Our starting design was an 81-residue helical minibinder, modelled with its second and third helices lying across a patch of strands and loops on a DUF2190 domain-containing protein.

The target sequence was: MTTIIASTLQDVLFSGEDPLAPAHGRHLLAAAQVGDKVRLNKIYAGAKVHHARLVNGALGASTTVSLGYEYADGSGGDPVAFFNAQATNAAGANTSVAAPVVIPKDAYIVATIGGGAASGQIDSVLLYEPRGI

The binder started as: MDRRDDSERRREAVEYFLEELERIKAENGDEEAADELFEKFTEYWKRLARSGSLSSEENEELWEEFLDMYEEVLIALRKSS

Modelled complex:
Amino acid sequence: MTTIIASTLQDVLFSGEDPLAPAHGRHLLAAAQVGDKVRLNKIYAGAKVHHARLVNGALGASTTVSLGYEYADGSGGDPVAFFNAQATNAAGANTSVAAPVVIPKDAYIVATIGGGAASGQIDSVLLYEPRGI
Amino acid sequence: MDRRDDSERRREAVEYFLEELERIKAENGDEEAADELFEKFTEYWKRLARSGSLSSEENEELWEEFLDMYEEVLIALRKSS
Repeated sequence: MTTIIASTLQDVLFSGEDPLAPAHGRHLLAAAQVGDKVRLNKIYAGAKVHHARLVNGALGASTTVSLGYEYADGSGGDPVAFFNAQATNAAGANTSVAAPVVIPKDAYIVATIGGGAASGQIDSVLLYEPRGI
Repeated sequence: MDRRDDSERRREAVEYFLEELERIKAENGDEEAADELFEKFTEYWKRLARSGSLSSEENEELWEEFLDMYEEVLIALRKSS
């Protein structure tokens, strides 16, 4: 299991007066192994996430991607909050169906690899309110 | 102030972004070009949001419309590779 830091990790700059903002994360997977995690963005405590979108290339036979969050302090999270083992063997785009969630602590948006070794592009877009609480 | 004129200007600007995304898809362009449009759309959105001309509902609709087309472009490019 390896934690991969996406180049987009620090890209979330919306705060304060922005009522609804995107957090766009992306990473090009290169033979990522089952159980590997990609930290795509950092979201700050109190953000209310309305939904998440996952866009993937064909990552490999039997591959899946889960999308969720893990608290930056290591105290927990929900790594499947938005997608639980979404099939990624073919290129696709999906939008989460879960109810909006307020993230109570600073958290990483995390993609977790399942099913098989994964190579190809992934993108996540969260639409969130920076001051949801 | 004439809110109909502002709405028409916004629609025209959004259609510009959507047409550019369709061009990238049709010409089998690359994801870097689509990402540059995402950045430009974000800058346009910042001006609208900060000027106070967007309601919360309009803000959400603006992003959903752009993201739907953006995702279609990404999928098309990834399938052709």

Every structure and outcome here was computed, with effects on binding judged from predicted complexes rather than measured.

In the middle of the interface, the binder's F38, W63, L67 and Y70 covered target P22, H24, R53 and L127. Around them lay salt bridges: binder E31 and D35 to target R26, binder D68 and E71 to target R53, binder R50 to target D18, and binder R78 to target D123. A script chose the edits, and each mutant was compared with its parent, the best design up to that point.

K46H+E71Q left us with a stronger predicted binder. The binder's lysine had rested on target F14, whereas the histidine lay against target D18 and A21 and hydrogen-bonded to D18 and the backbone of L20. At binder position 71, glutamine traded a salt bridge with target R53 for a hydrogen bond, keeping contact with target A93 but not V55. Better anchoring of the target loop may have helped, though the edits were not separated. Both were carried forward.

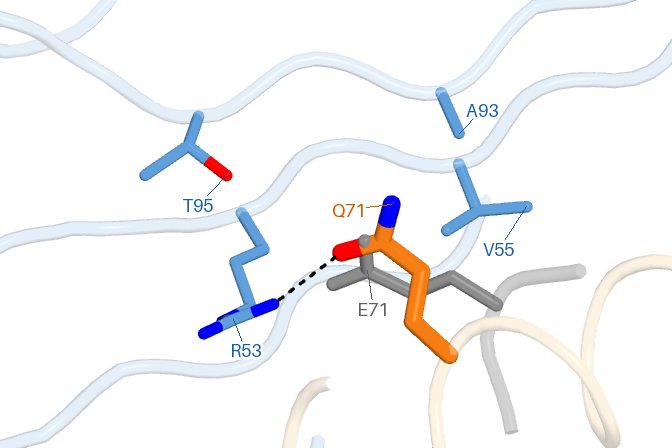
E71Q is shown near target R53, V55, A93 and T95, with the old side chain gray, the new one orange and target residues blue. Dashes in these pictures mark polar contacts in a single prediction; the text follows the consensus of the predictions, so the two can differ.

For D68A+R78I, the computed verdict was strongly detrimental. Binder D68 had paired with target R53, and binder R78 with target D123, and neither hydrophobic replacement could form a salt bridge. No reliable placement emerged, so losing those pairs was only a plausible explanation. The parent stayed.

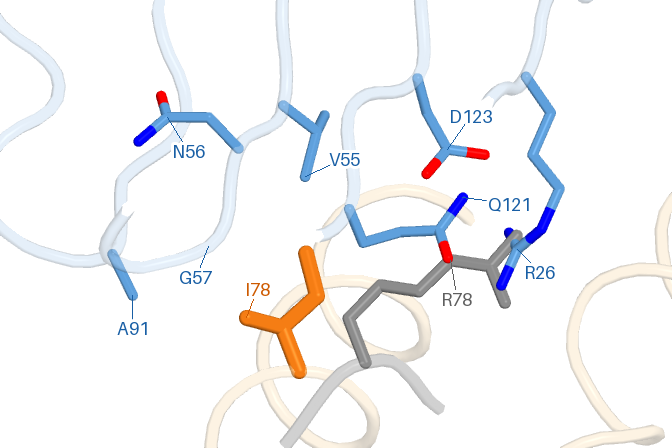
R78I is shown near target R26, Q121 and D123.

After D68Y+R78W, the binder was expected to hold far more loosely. The same two salt-bridging residues had become large aromatics, and the model could not settle on a complex. Extra surface apparently did not make up for the missing charges, and we kept the parent.

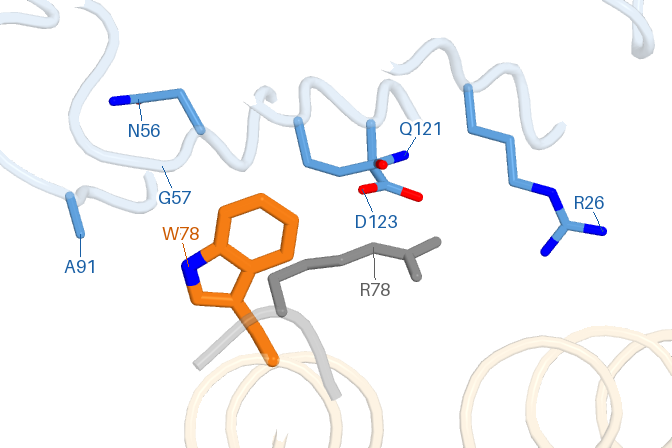
R78W, laid onto the parent's pose, is shown near target R26, Q121 and D123.

Grafting E31L+E60N onto the parent greatly loosened its predicted grip. Binder E31 had formed a salt bridge with target R26, and binder E60 had leaned on target L20. Two acids were gone, but without a trustworthy pose we could not tell which mattered. Neither edit was kept.

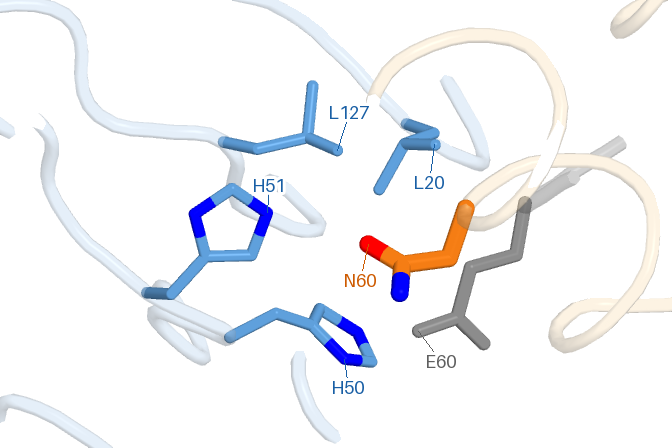
E60N is shown near target L20, H50 and H51.

What E31D+I75L did to predicted binding was strengthen it. The binder's shorter acid still touched target R26, although without the salt bridge. Its isoleucine had reached only target A93, while leucine spread over A91, G92 and A93, small residues that leave room for a hydrophobic side chain to come close. Binder Q71 also settled against target R53, and binder R78 against target N56. Broader packing may explain the gain, and this mutant became the parent.

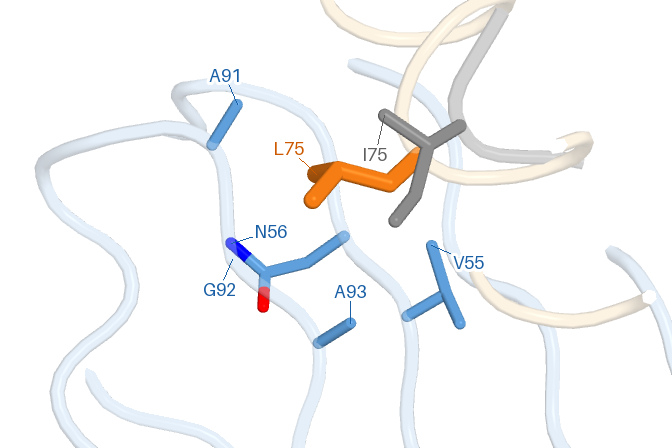
I75L is shown near target A91, G92 and A93.

R50K+Q71K left us with a binder predicted to be about equally good. Binder R50 had been paired with target E17, which lysine only grazed. Binder K71 lost glutamine's hydrogen bond to target R53 but made one to target T95, and still packed against target R53 and A93. Gains and losses may have cancelled, and the parent stayed.

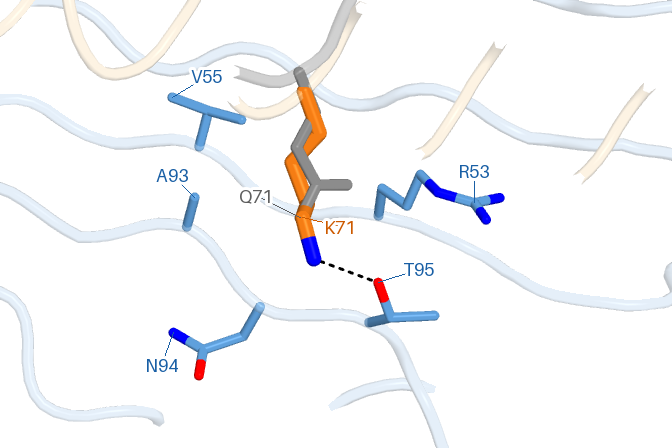
Q71K is shown near target R53, A93 and T95.

On S56M+L62Y, the computed verdict was beneficial. Binder S56 had made no lasting contact, whereas the long, flexible methionine reached target P19, L20 and E129. Binder position 62 had no consistent partner either before or after. The new packing on a partly hydrophobic loop was the likelier cause, though tyrosine could have acted indirectly. Both edits entered the parent.

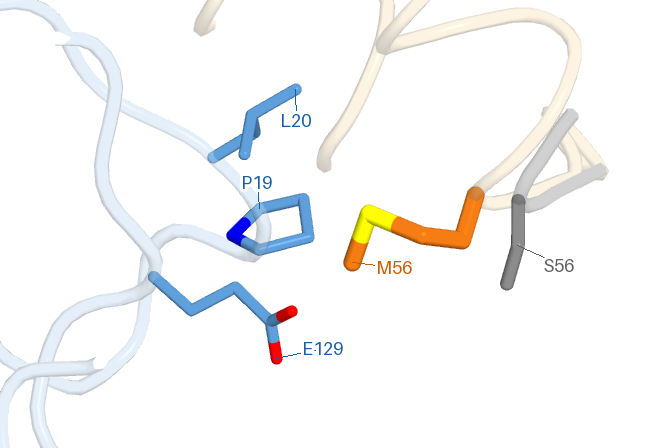
S56M is shown near target P19, L20 and E129.

After H46R+R78I, the binder likely held far more loosely. Binder R46 gained a salt bridge with target D18 and touched target F14, but lost histidine's hydrogen bond to the target L20 backbone. Binder I78 packed on target V55, N56 and Q121 without arginine's bridge to D123. Binder L67 also lost a backbone hydrogen bond with target R53. The added packing seemed poor compensation, and we dropped both edits.

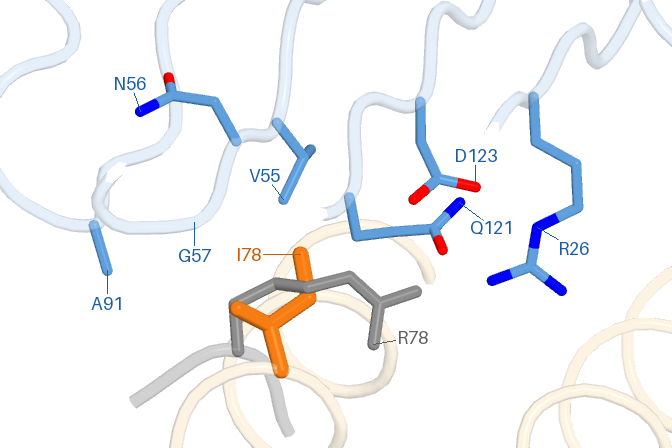
R78I is shown near target V55, N56, Q121 and D123.

Adding D31N+H46R to the parent sharply weakened its modelled grip. The binder shifted, and neither new residue found a stable partner, whereas the old ones had touched target R26 and the loop around target D18. Binder M56 also slipped off target E129. Removing a negative charge beside target R26 may have contributed. The parent was unchanged.

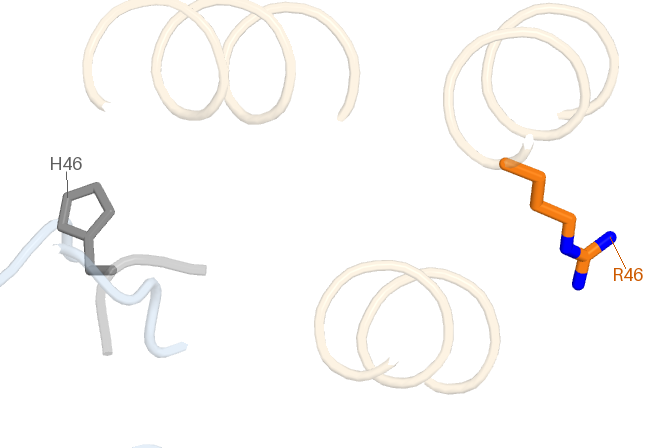
H46R is shown with the old binder laid onto the new pose, and no target residue close enough to draw.

The predicted effect of D31H+Y70V was to weaken binding greatly. Binder Y70 had both packed against and hydrogen-bonded to target H24, and valine has neither the reach nor the hydroxyl for that. The binder's acid beside target R26 was gone too. With no dependable pose, either loss could have been responsible, and both edits were discarded.

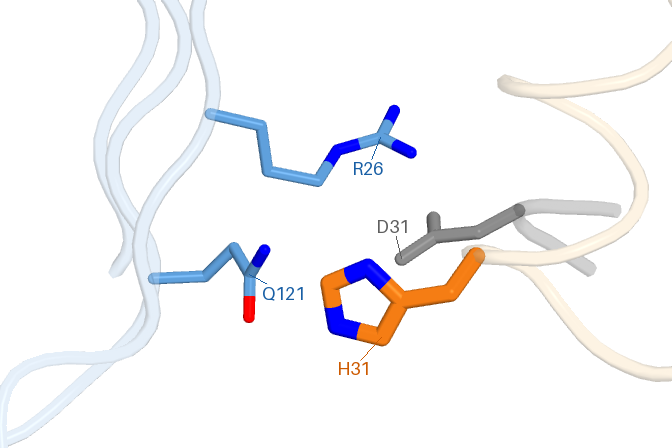
D31H, laid onto the parent's pose, is shown near target R26 and Q121.

E39R+H46R left predicted binding about as good as before. Binder position 39 had no regular target contact in either form. Binder R46 exchanged histidine's backbone hydrogen bond for a salt bridge with target D18, and binder R50 gained a hydrogen bond to target S15. So arginine at 46 could be tolerated, which suggested that its companion edits drove the earlier losses. The parent stayed.

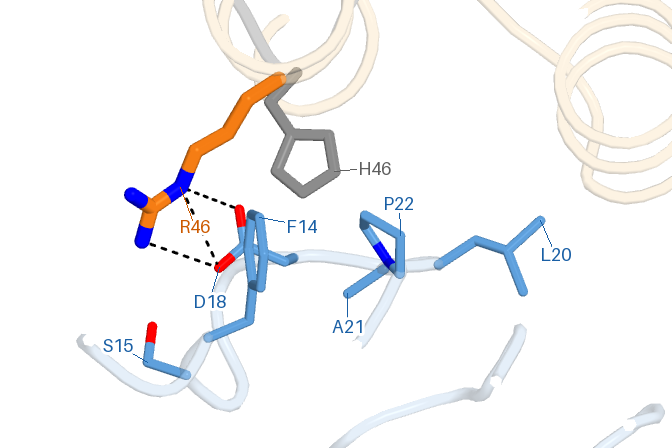
H46R is shown near target F14, D18, L20 and A21.

For T42W+R78Y, the computed verdict was strongly detrimental. Binder W42 sat on target P22, as threonine had. Binder Y78 packed widely and hydrogen-bonded to target R26 and D123, but could not keep the salt bridge. Elsewhere, binder D31 left target R26, and binder L67 lost its backbone hydrogen bond with target R53. Perhaps the bulky rings disturbed the fit, or hydrogen bonds could not replace the charge pair. We kept neither edit.

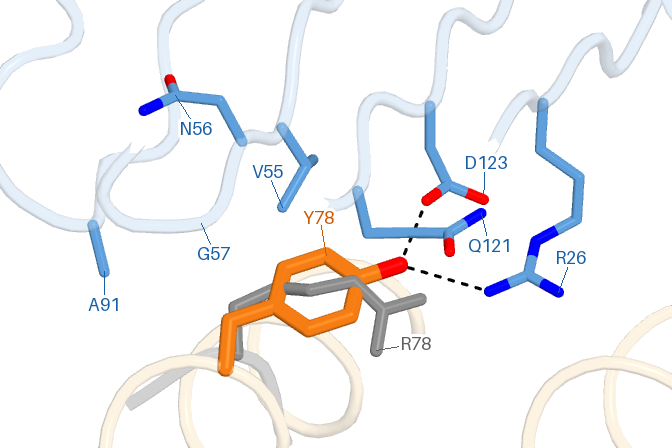
R78Y is shown near target R26, N56, Q121 and D123.

After N59G+E64D, the binder was expected to bind much more loosely. Binder N59 had rested on target L20, which glycine scarcely reached. Binder D64 replaced packing on target H51 with a hydrogen bond to it and a salt bridge to target R53. However, binder E60 came close to the like-charged target E129, and binder H46 lost its packing on target D18. Glycine, which tends to destabilize helices, may have outweighed the new bonds. The parent stood.

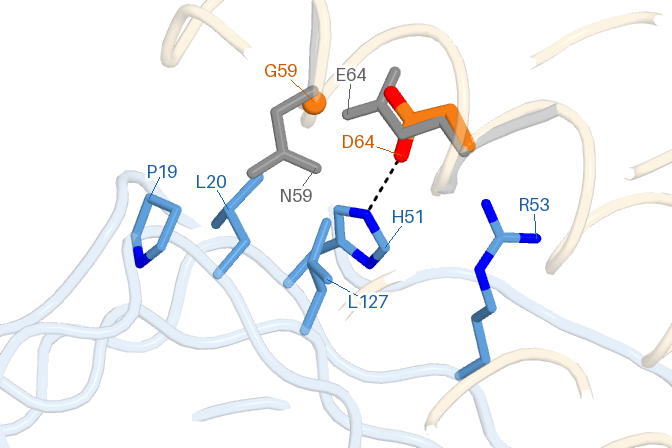
E64D and N59G are shown near target L20, H51 and R53.

Grafting D31W+H46R onto the parent loosened its predicted grip. Binder W31 kept contact with target R26 and added Q121, and binder R46 again bridged to target D18, while binder Q71 lost its packing on target R53. Since R46 had been tolerated once, suspicion fell on replacing the acid at 31. This mutant was set aside.

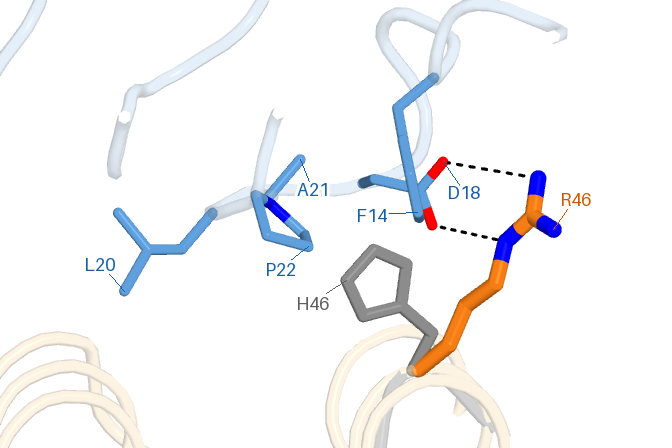
H46R is shown near target F14, D18 and L20.

What L75R+R78Q did to modelled binding was weaken it severely. Binder L75 had covered target A91 to A93, a stretch offering no acidic partner for arginine, and glutamine at binder 78 could not form a salt bridge with target D123. No convincing complex emerged to check either explanation, and the parent remained.

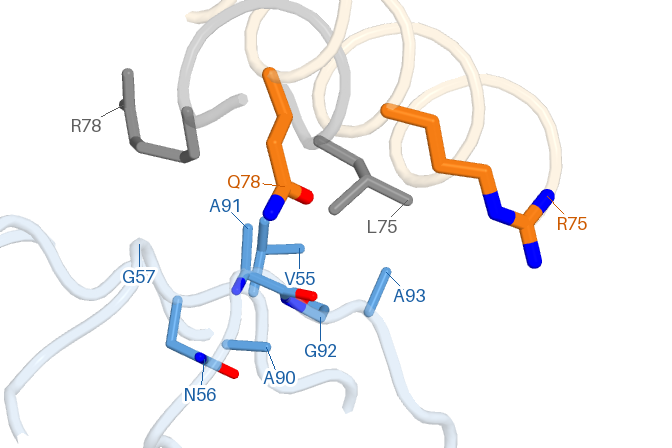
R78Q and L75R, laid onto the parent's pose, are shown near target N56, A91, G92 and A93.

F38D+D68N left us with a much weaker predicted binder. Binder F38 had covered target P22 and H24, whereas aspartate paired with target R26, which lost its contacts with binder D31 and D35. Binder N68 made a hydrogen bond to target R53 in place of a salt bridge. Helix 2 formed new contacts with target L13 and S15, suggesting that it had moved without its aromatic anchor. Both edits were dropped.

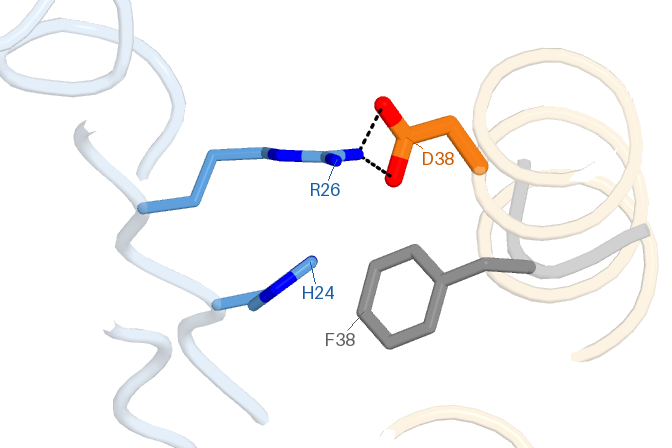
F38D is shown near target H24 and R26, with the old binder laid onto the new pose.

On T42S+L67D, the computed verdict was strongly detrimental. Binder T42 had touched target P22, and binder L67 had nestled against target R53, V125 and L127. The model found no credible placement. Putting a charge against that hydrophobic patch was probably costlier than removing threonine's methyl group, though neither edit was tried alone. The parent stayed.

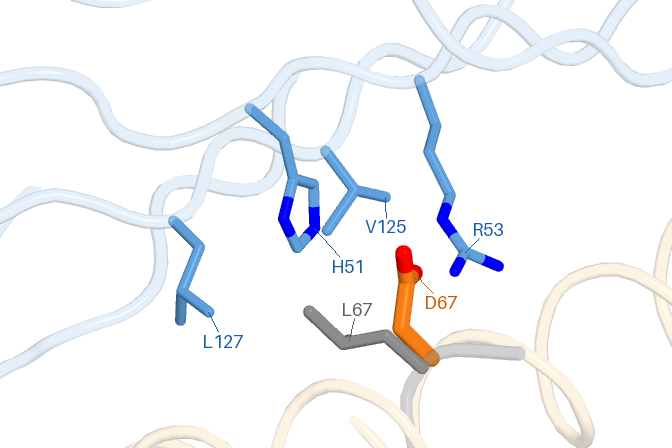
L67D is shown near target R53, V125 and L127.

The best design overall therefore carried E31D+K46H+S56M+L62Y+E71Q+I75L. It had a confidently modelled interface and was predicted to bind far better than the start.

Its sequence was: MDRRDDSERRREAVEYFLEELERIKAENGDDEAADELFEKFTEYWHRLARSGSLSMEENEEYWEEFLDMYQEVLLALRKSS

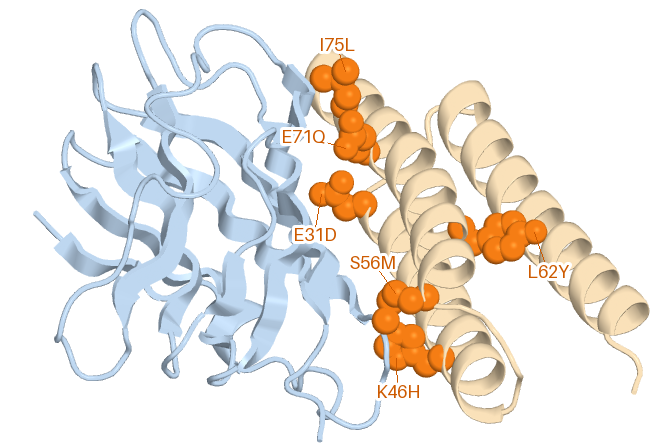
The whole final complex is shown with the target pale blue, the binder pale orange and the changed side chains as orange spheres.

So what did this target want? With edits always made in pairs, these lessons were inferences. The predictions favored a hydrophobic and aromatic center, with binder F38, W63, L67 and Y70 over target P22, H24, V125 and L127. At the edges they favored binder M56 on target P19 and L20, and binder L75 on target A91 to A93. Histidine suited binder position 46 beside the target D18 loop, with arginine tolerated, while position 71 accepted glutamine or lysine.

They also favored matched charges: acids at binder 31 and 35 near target R26, aspartate at binder 68 for target R53, and arginine at binder 78 for target D123, despite target R26 being close. Every mutant that removed the charge at 31, 68 or 78 was predicted to bind worse, even when it added contacts. The other things to avoid were acids in the hydrophobic center, arginine at binder 75, a small residue at binder 70, and glycine within the third helix.